The target was a DUF5615 domain-containing protein from the Microgenomates group, or possibly one domain of it: MSPHQDRFKLLLDEMLPKRDKFPILNKLHNLKHIVHDVKGSGLKDEDVVLLAKKQKRILISKNDKHMIDLCNINKVQLICITETMREEEIDKKIVAMLSRRLPNKSIFKISHSPRK

The starting binder was a nanobody (VHH): QVKLEESGGGSVQAGGSLRLSCAASGHTFRDYIMGWFRQVPGKEREGVARIDTGDGETWYADSVRDRFTISQDNAKNTVYLQMNSLKLEDTAIYYCTLLDIGGDGDIGVLRVWGQGTQVTVSS

A model of the two together, with the target as the first chain:
Amino acid sequence: MSPHQDRFKLLLDEMLPKRDKFPILNKLHNLKHIVHDVKGSGLKDEDVVLLAKKQKRILISKNDKHMIDLCNINKVQLICITETMREEEIDKKIVAMLSRRLPNKSIFKISHSPRK
Amino acid sequence: QVKLEESGGGSVQAGGSLRLSCAASGHTFRDYIMGWFRQVPGKEREGVARIDTGDGETWYADSVRDRFTISQDNAKNTVYLQMNSLKLEDTAIYYCTLLDIGGDGDIGVLRVWGQGTQVTVSS
């Protein structure tokens, strides 16, 4: 799969680090952070989801039932970080996910690989 | 600076109708989403209805679906909430709100709230 076929628009939620902590993702895709790039400090989850919808961005957020429900209701694609992960691991796993054909669903979960 | 001017609230008997209006004036950044939240004292505000003024897409809370209709008049920068078949539980302060969202190249988001209007439904 060529990494140059698709360039996605992505939005990092307030609880995640700035986009410069995800250098590969930021280089390959249009990555924005709700606070640092959009100046949306203090927005409610509903507003963040509506912003992602209007700008046609895939939202990246930590696992939160409220956020998942909002994204389903509003038909916004969400990448959930389901556990604490290092920034480098988040970067690599999301890049790998986006280099493949995405299934037709709204919610994608990223977590540590289980160990045997 | 964007201002929201609300009208149309008041008292009505259950089963009755009211129409709320909300006019936006001033500069906005771009396309926006307008709508209403409502609040019963002591509780959090909850979304009622909204419309994307760019493409006309609407959303309704389940509690008001099929009874309330949101619409827009873009020539007047005004949205309307037609509230039919009103129930006692629709009693609340209704706040018009506008979410002004920049495009890909714009950095900025603005949420604006109206002053609120009381809707009281009695039996």

Residues are numbered sequentially along each chain, without an antibody numbering scheme. All structures came from modelling, and every effect on binding was predicted by scoring the modelled interface rather than measured.

The site centred on the target's helical residues Asp47, Leu50, Leu51, Lys53, Lys54 and Gln55, beside a loop bearing Val38, Lys39 and Leu43. The nanobody's Ile33 (CDR1) and Arg50 (CDR2) lay against target Leu50, while CDR3 covered the other hydrophobic residues with Leu99, Ile101, Ile107 and Val109. Binder Asp52, Glu57, Asp104 and Arg111 formed salt bridges with target Lys54, Lys53, Arg57 and Asp47, respectively. This was the first working design.

## Variant 1: positions 54 and 105

Aspartates in place of the binder's Gly54 (CDR2) and Gly105 (CDR3) were examined first. Predicted binding was enhanced, and both were kept. Asp54 only grazed target Lys54, as glycine had, and position 105 still lacked a steady partner. Nearby, however, binder Asp106 gained a salt bridge to target Lys39, and Ile107 a backbone hydrogen bond to it. Added negative charge may have suited this lysine-rich surface.

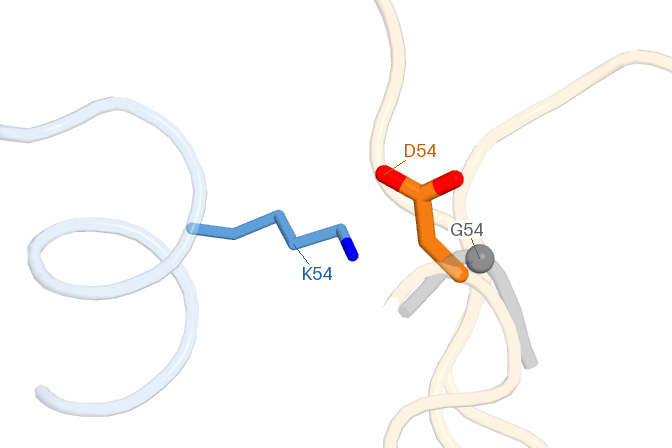
Aspartate in place of Gly54 near target Lys54, with the old side chain gray, the new one orange and target residues blue. In every panel, a dashed line is a polar contact in that particular model; the description keeps to bonds found in a majority of the models.

## Variant 2: positions 50, 102, 107 and 108

This variant had asparagine in place of Arg50, serine in place of Gly102, tyrosine in place of Ile107 and lysine in place of Gly108. Against the working design, it was predicted to bind far more weakly. No reliable complex emerged, so explanations were tentative. Asparagine may have been too short to copy Arg50's hydrogen bond to target Asn74, and the new lysine may have been repelled by target Lys39.

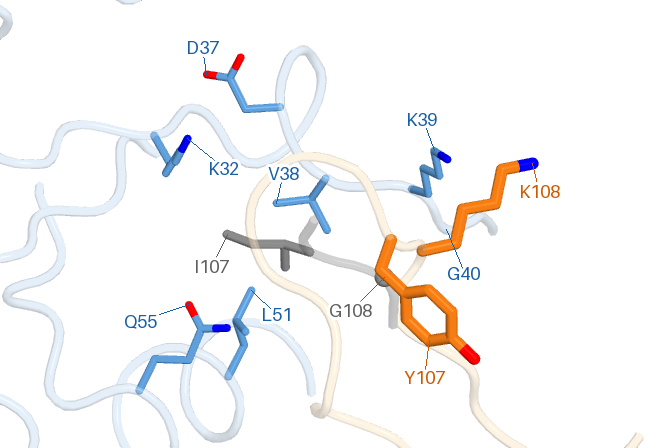
Tyr107 and Lys108 near target Val38, Lys39 and Gln55, with the variant laid onto the earlier design's pose.

## Variant 3: positions 101, 108, 109 and 111

With valines in place of Ile101 and Gly108, alanine in place of Val109 and lysine in place of Arg111, recognition was expected to improve. All four swaps entered the working design. Lys111 preserved the salt bridge to target Asp47 and also packed against it, while Val108 hardly reached target Lys39. Val101 gave up target Lys54, Ala109 gave up target Val38 and Leu51, and the Asp106 salt bridge disappeared. With so much lost, the contacts did not readily explain the gain.

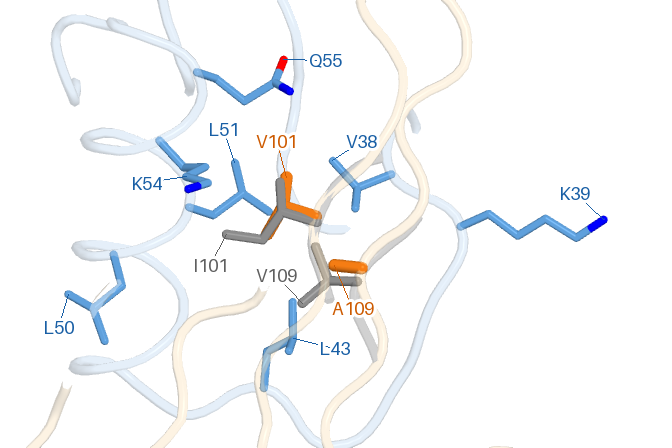
Ala109 and Val101 beside target Leu43, Leu51 and Gln55.

## Variant 4: positions 103 and 107

The effect of proline in place of Gly103 and leucine in place of Ile107 was predicted to be weaker binding. Pro103 retained the backbone hydrogen bond to target Gln55. Leu107 still lay against target Lys32 and Val38 but lost Gln55, and binder Asp105 lost its backbone bond to Lys32. Leucine branches farther from the backbone than isoleucine and perhaps fitted less well, although proline could also have strained the loop.

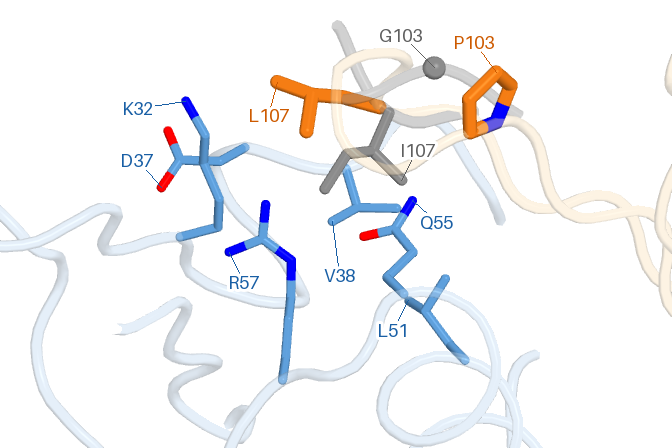
Leu107 and Pro103 near target Lys32, Val38 and Gln55.

## Variant 5: positions 33, 50, 104 and 108

For tyrosines in place of Ile33 and Val108, asparagine in place of Arg50 and arginine in place of Asp104, the prediction was a large loss in affinity. The model found no convincing pose. Asp104 had been paired with target Lys9, so reversing its charge plausibly turned attraction into repulsion. Both Ile33 and Arg50 had also packed against target Leu50.

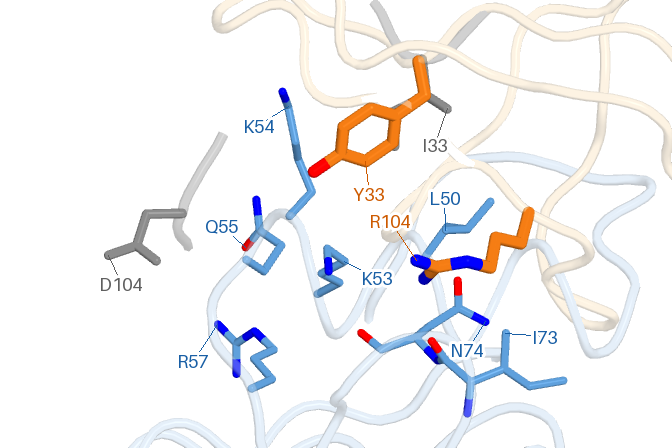
Arg104 and Tyr33 near target Leu50, Lys54 and Arg57, with the variant superimposed on the earlier design's pose.

## Variant 6: positions 57, 99, 101 and 103

Following the introduction of valine in place of Glu57, glycine in place of Leu99, lysine in place of Val101 and alanine in place of Gly103, predicted binding was far worse than for the working design. The variant's placement on the target was uncertain. Valine could not reproduce the salt bridge to target Lys53, glycine had no side chain to cover target Leu50, and lysine would probably have brought a charge against target Leu51.

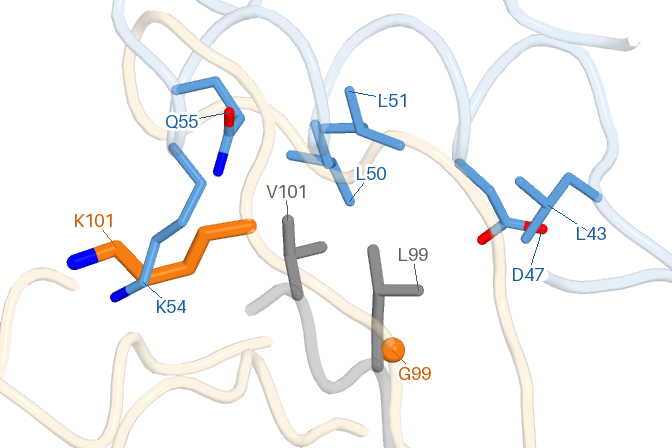
Lys101 and Gly99 near target Asp47, Leu50 and Leu51, with the variant laid onto the earlier design's pose.

## Variant 7: positions 104 and 107

Glutamate in place of Asp104 was examined together with phenylalanine in place of Ile107. Computed binding was greatly diminished. Glu104 kept the salt bridge to target Lys9 and added packing against it. However, Phe107 and Val101 both lost touch with target Gln55, and Asp105 lost its backbone bond to target Lys32. The bulky ring may have displaced this part of CDR3.

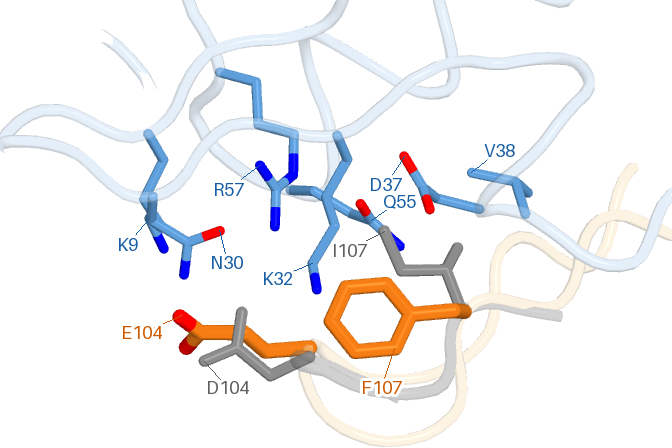
Phe107 and Glu104 beside target Lys9, Lys32 and Val38.

## Variant 8: positions 107 and 111

Phenylalanine in place of Ile107 was next paired with glutamine in place of Lys111. Compared with the working design, this variant was predicted to bind much more weakly. No dependable pose was obtained. Neutral glutamine could not form Lys111's salt bridge to target Asp47, but its share of the loss was unclear, since phenylalanine had already accompanied a steep decline.

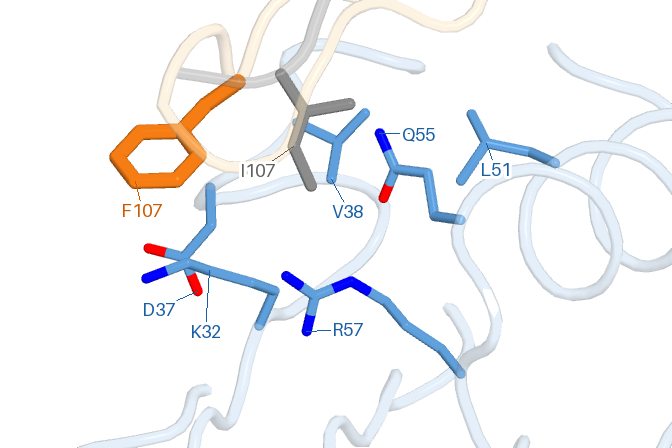
Phenylalanine in place of Ile107 near target Lys32, Val38 and Gln55.

## Variant 9: positions 103, 108 and 109

With threonine in place of Gly103, glycine in place of Val108 and valine in place of Ala109, recognition was expected to deteriorate sharply. Thr103 kept the backbone bond to target Gln55, Val109 regained target Leu51, and binder Val101 and Asp106 added contacts. Against this, Leu99 left target Asp47 and Asp105 lost its bond to target Lys32. The contacts hardly accounted for so large a drop; glycine at 108 may have loosened the loop, or valine at 109 crowded it.

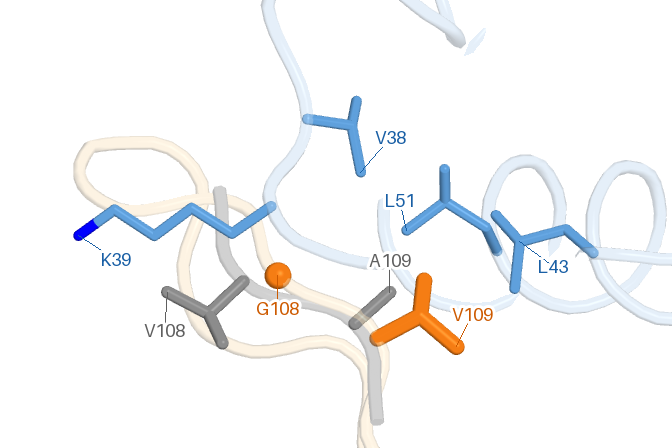
Val109 and Gly108 beside target Val38, Lys39, Leu43 and Leu51.

## Variant 10: positions 99, 101 and 104

The effect of isoleucine in place of Leu99, phenylalanine in place of Val101 and leucine in place of Asp104 was expected to be much weaker binding. The complex could not be modelled with confidence. Phenylalanine may have been too large for valine's place against target Leu51 and Gln55, and leucine offered target Lys9 no opposite charge.

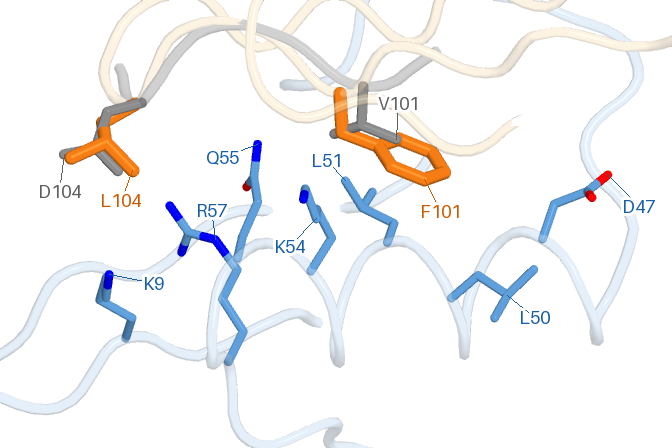
Phe101 and Leu104 near target Lys9, Leu51 and Gln55.

## Variant 11: positions 101, 103, 105 and 107

For isoleucine in place of Val101, threonine in place of Gly103, glycine in place of Asp105 and leucine in place of Ile107, the result was a predicted loss in affinity. Ile101 reached target Lys54 again, but Gly105 had no lasting contact where aspartate had bonded to target Lys32. Thr103 merely brushed target Gln55, and Leu107 no longer packed against it, suggesting a looser hold on that residue.

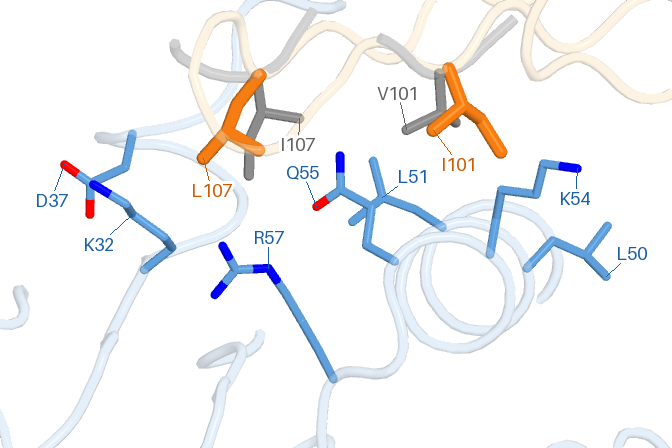
Leu107 and Ile101 near target Lys32, Leu51, Lys54 and Gln55.

## Variant 12: positions 32, 103 and 109

Following swaps to threonine in place of both Tyr32 (CDR1) and Gly103, and glycine in place of Ala109, the target was predicted to be bound far better. This became the working design.

Thr32 only skimmed target Lys54, and Thr103 kept the backbone bond to target Gln55. Gly109 traded alanine's hydrogen bond to target Lys39 and packing on Leu43 for light contacts, while binder Val108 now bonded backbone to backbone with target Lys39 and Gly40. Val101 gained target Lys54, Gly102 bonded to Gln55 and Asp104 packed against Lys9, although a few contacts, including Leu99's with target Leu50, were lost. Removing the side chain at 109 may have let CDR3 settle closer, but no swap was tested alone.

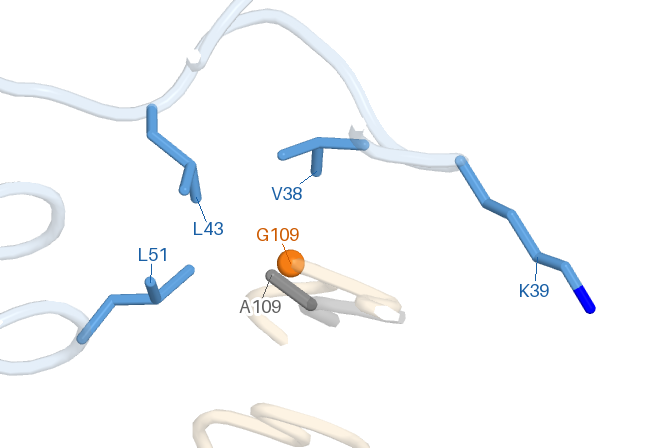
Glycine in place of Ala109 beside target Val38, Lys39, Leu43 and Leu51.

## Variant 13: positions 31, 33 and 50

Proline in place of Asp31, valine in place of Ile33 and leucine in place of Arg50 were examined together. Predicted binding was severely diminished. No trustworthy pose remained. Arg50 had by now combined packing on target Leu50 with a salt bridge to Glu46 and a hydrogen bond to Asn74, and leucine could supply neither polar interaction. The two CDR1 swaps may have added to the loss.

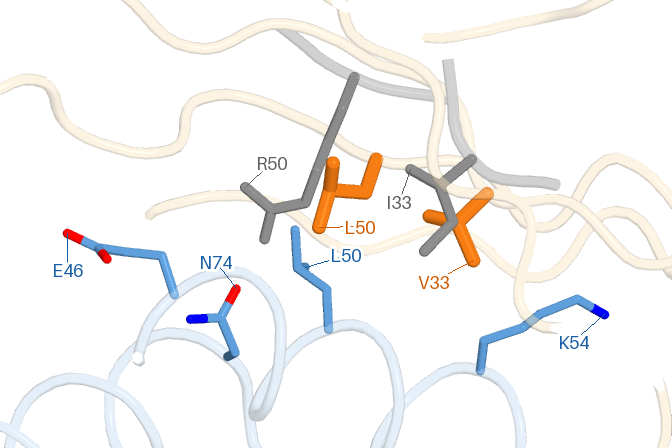
Leu50 and Val33 of the binder near target Glu46, Leu50 and Asn74.

## Variant 14: positions 31, 107, 108 and 111

This variant carried asparagine in place of Asp31, leucine in place of Ile107, tyrosine in place of Val108 and arginine in place of Lys111. Beside the working design, its modelled binding was far weaker. Asn31 changed little. Tyr108 packed against target Lys39 but lacked valine's backbone bonds, Leu107 lost target Leu51, and Arg111 kept the salt bridge to target Asp47 without the packing. Backbone bonds to target Gln55 and Arg57 also vanished, suggesting that CDR3 had shifted.

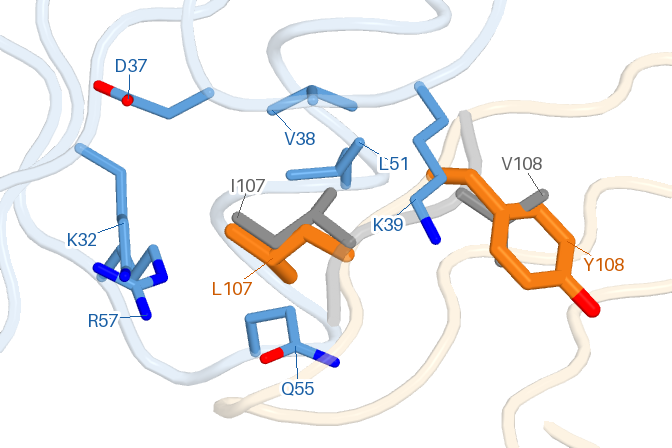
Leu107 and Tyr108 beside target Lys32, Val38 and Lys39.

## Variant 15: positions 57, 103, 104 and 106

With aspartates in place of Glu57 and Thr103, valine in place of Asp104 and serine in place of Asp106, recognition was expected to deteriorate greatly. Asp57 gained a salt bridge to target Lys53, and Asp103 kept the backbone bond to target Gln55. Val104 and Ser106, however, forfeited the salt bridges to target Lys9 and Lys39. Net charge was lost at the CDR3 tip, where it probably mattered more.

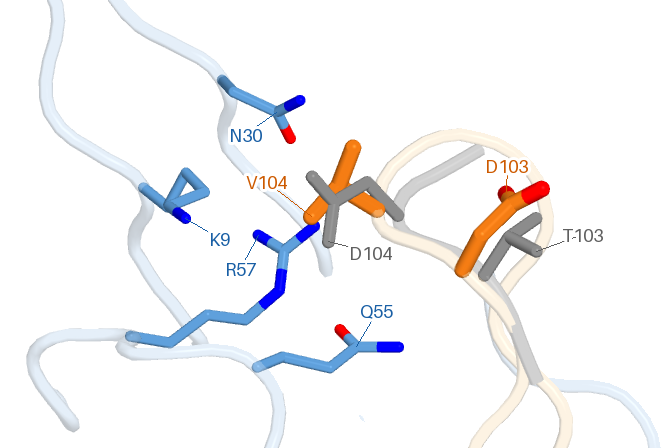
Val104 and Asp103 near target Lys9, Gln55 and Arg57.

## Variant 16: positions 33, 99 and 105

The effect of alanine in place of Ile33, arginine in place of Leu99 and serine in place of Asp105 was predicted to be far weaker binding. The variant had no well-defined pose. Alanine was presumably too small to cover target Leu50 and Lys54, and serine could not maintain Asp105's salt bridge to target Lys32. Any attraction between Arg99 and target Asp47 apparently did not compensate.

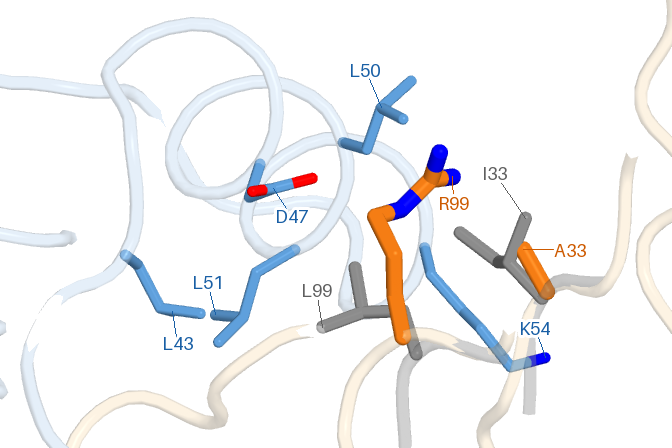
Arg99 and Ala33 near target Asp47, Leu50 and Lys54, with the variant superimposed on the earlier design's pose.

## Variant 17: positions 54, 101, 108 and 109

For glycines in place of Asp54 and Val108, isoleucine in place of Val101 and valine in place of Gly109, the result was a steep loss in computed affinity. Gly54 lost the salt bridge to target Lys54, although binder Asp31 formed one instead, and Ile101 matched valine's contacts. Val109 packed against target Val38 and Leu43 and bonded to Lys39, but Gly108 lost its backbone bonds and Ile107 lost target Leu51. As in variant 9, Gly108 with Val109 seemed to suit the loop poorly.

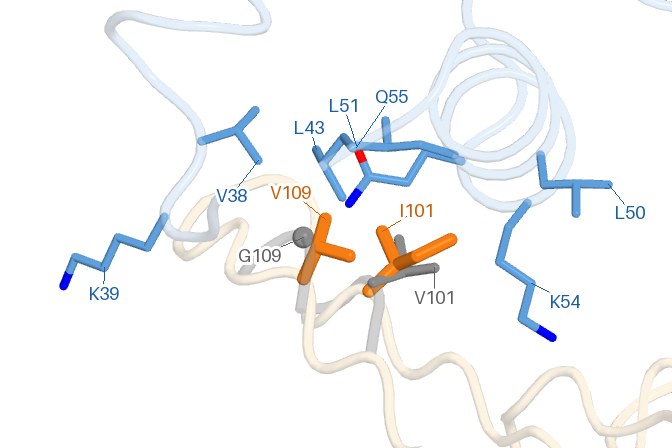
Ile101 and Val109 near target Val38, Leu43, Leu51 and Lys54.

## What the target wanted

The best design overall was variant 12, which had a confidently modelled interface and far better predicted binding than the start. It carried Thr32, Asp54, Val101, Thr103, Asp105, Val108, Gly109 and Lys111: QVKLEESGGGSVQAGGSLRLSCAASGHTFRDTIMGWFRQVPGKEREGVARIDTDDGETWYADSVRDRFTISQDNAKNTVYLQMNSLKLEDTAIYYCTLLDVGTDDDIVGLKVWGQGTQVTVSS

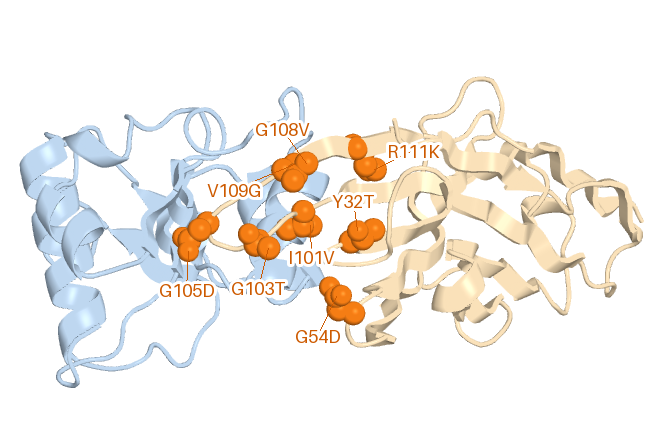
The final complex, with the target pale blue, the binder pale orange and side chains that differ from the start as orange spheres.

Because swaps always came in groups, individual preferences remained inferences. The predictions favored aliphatic side chains at binder positions 33, 99, 101 and 107, covering the target surface around Leu50, Leu51 and Val38. Isoleucine appeared best at 107, where every variant with leucine or an aromatic residue fared worse. Valine at 108 followed by glycine at 109 was the preferred pairing against the target's Lys39 loop, while the backbone at 102 and 103 held target Gln55.

Around this core, the predictions favored complementary charges: aspartates at binder positions 52 and 54 for target Lys54, and at 104, 105 and 106 for target Lys9, Lys32 and Lys39. Binder Arg50 and Lys111 answered the target's Glu46 and Asp47. The changes to avoid, by these predictions, were replacing Arg50, stripping acidic residues from the CDR3 tip, putting charges or rings at the aliphatic positions, and restoring valine at 109 with glycine at 108.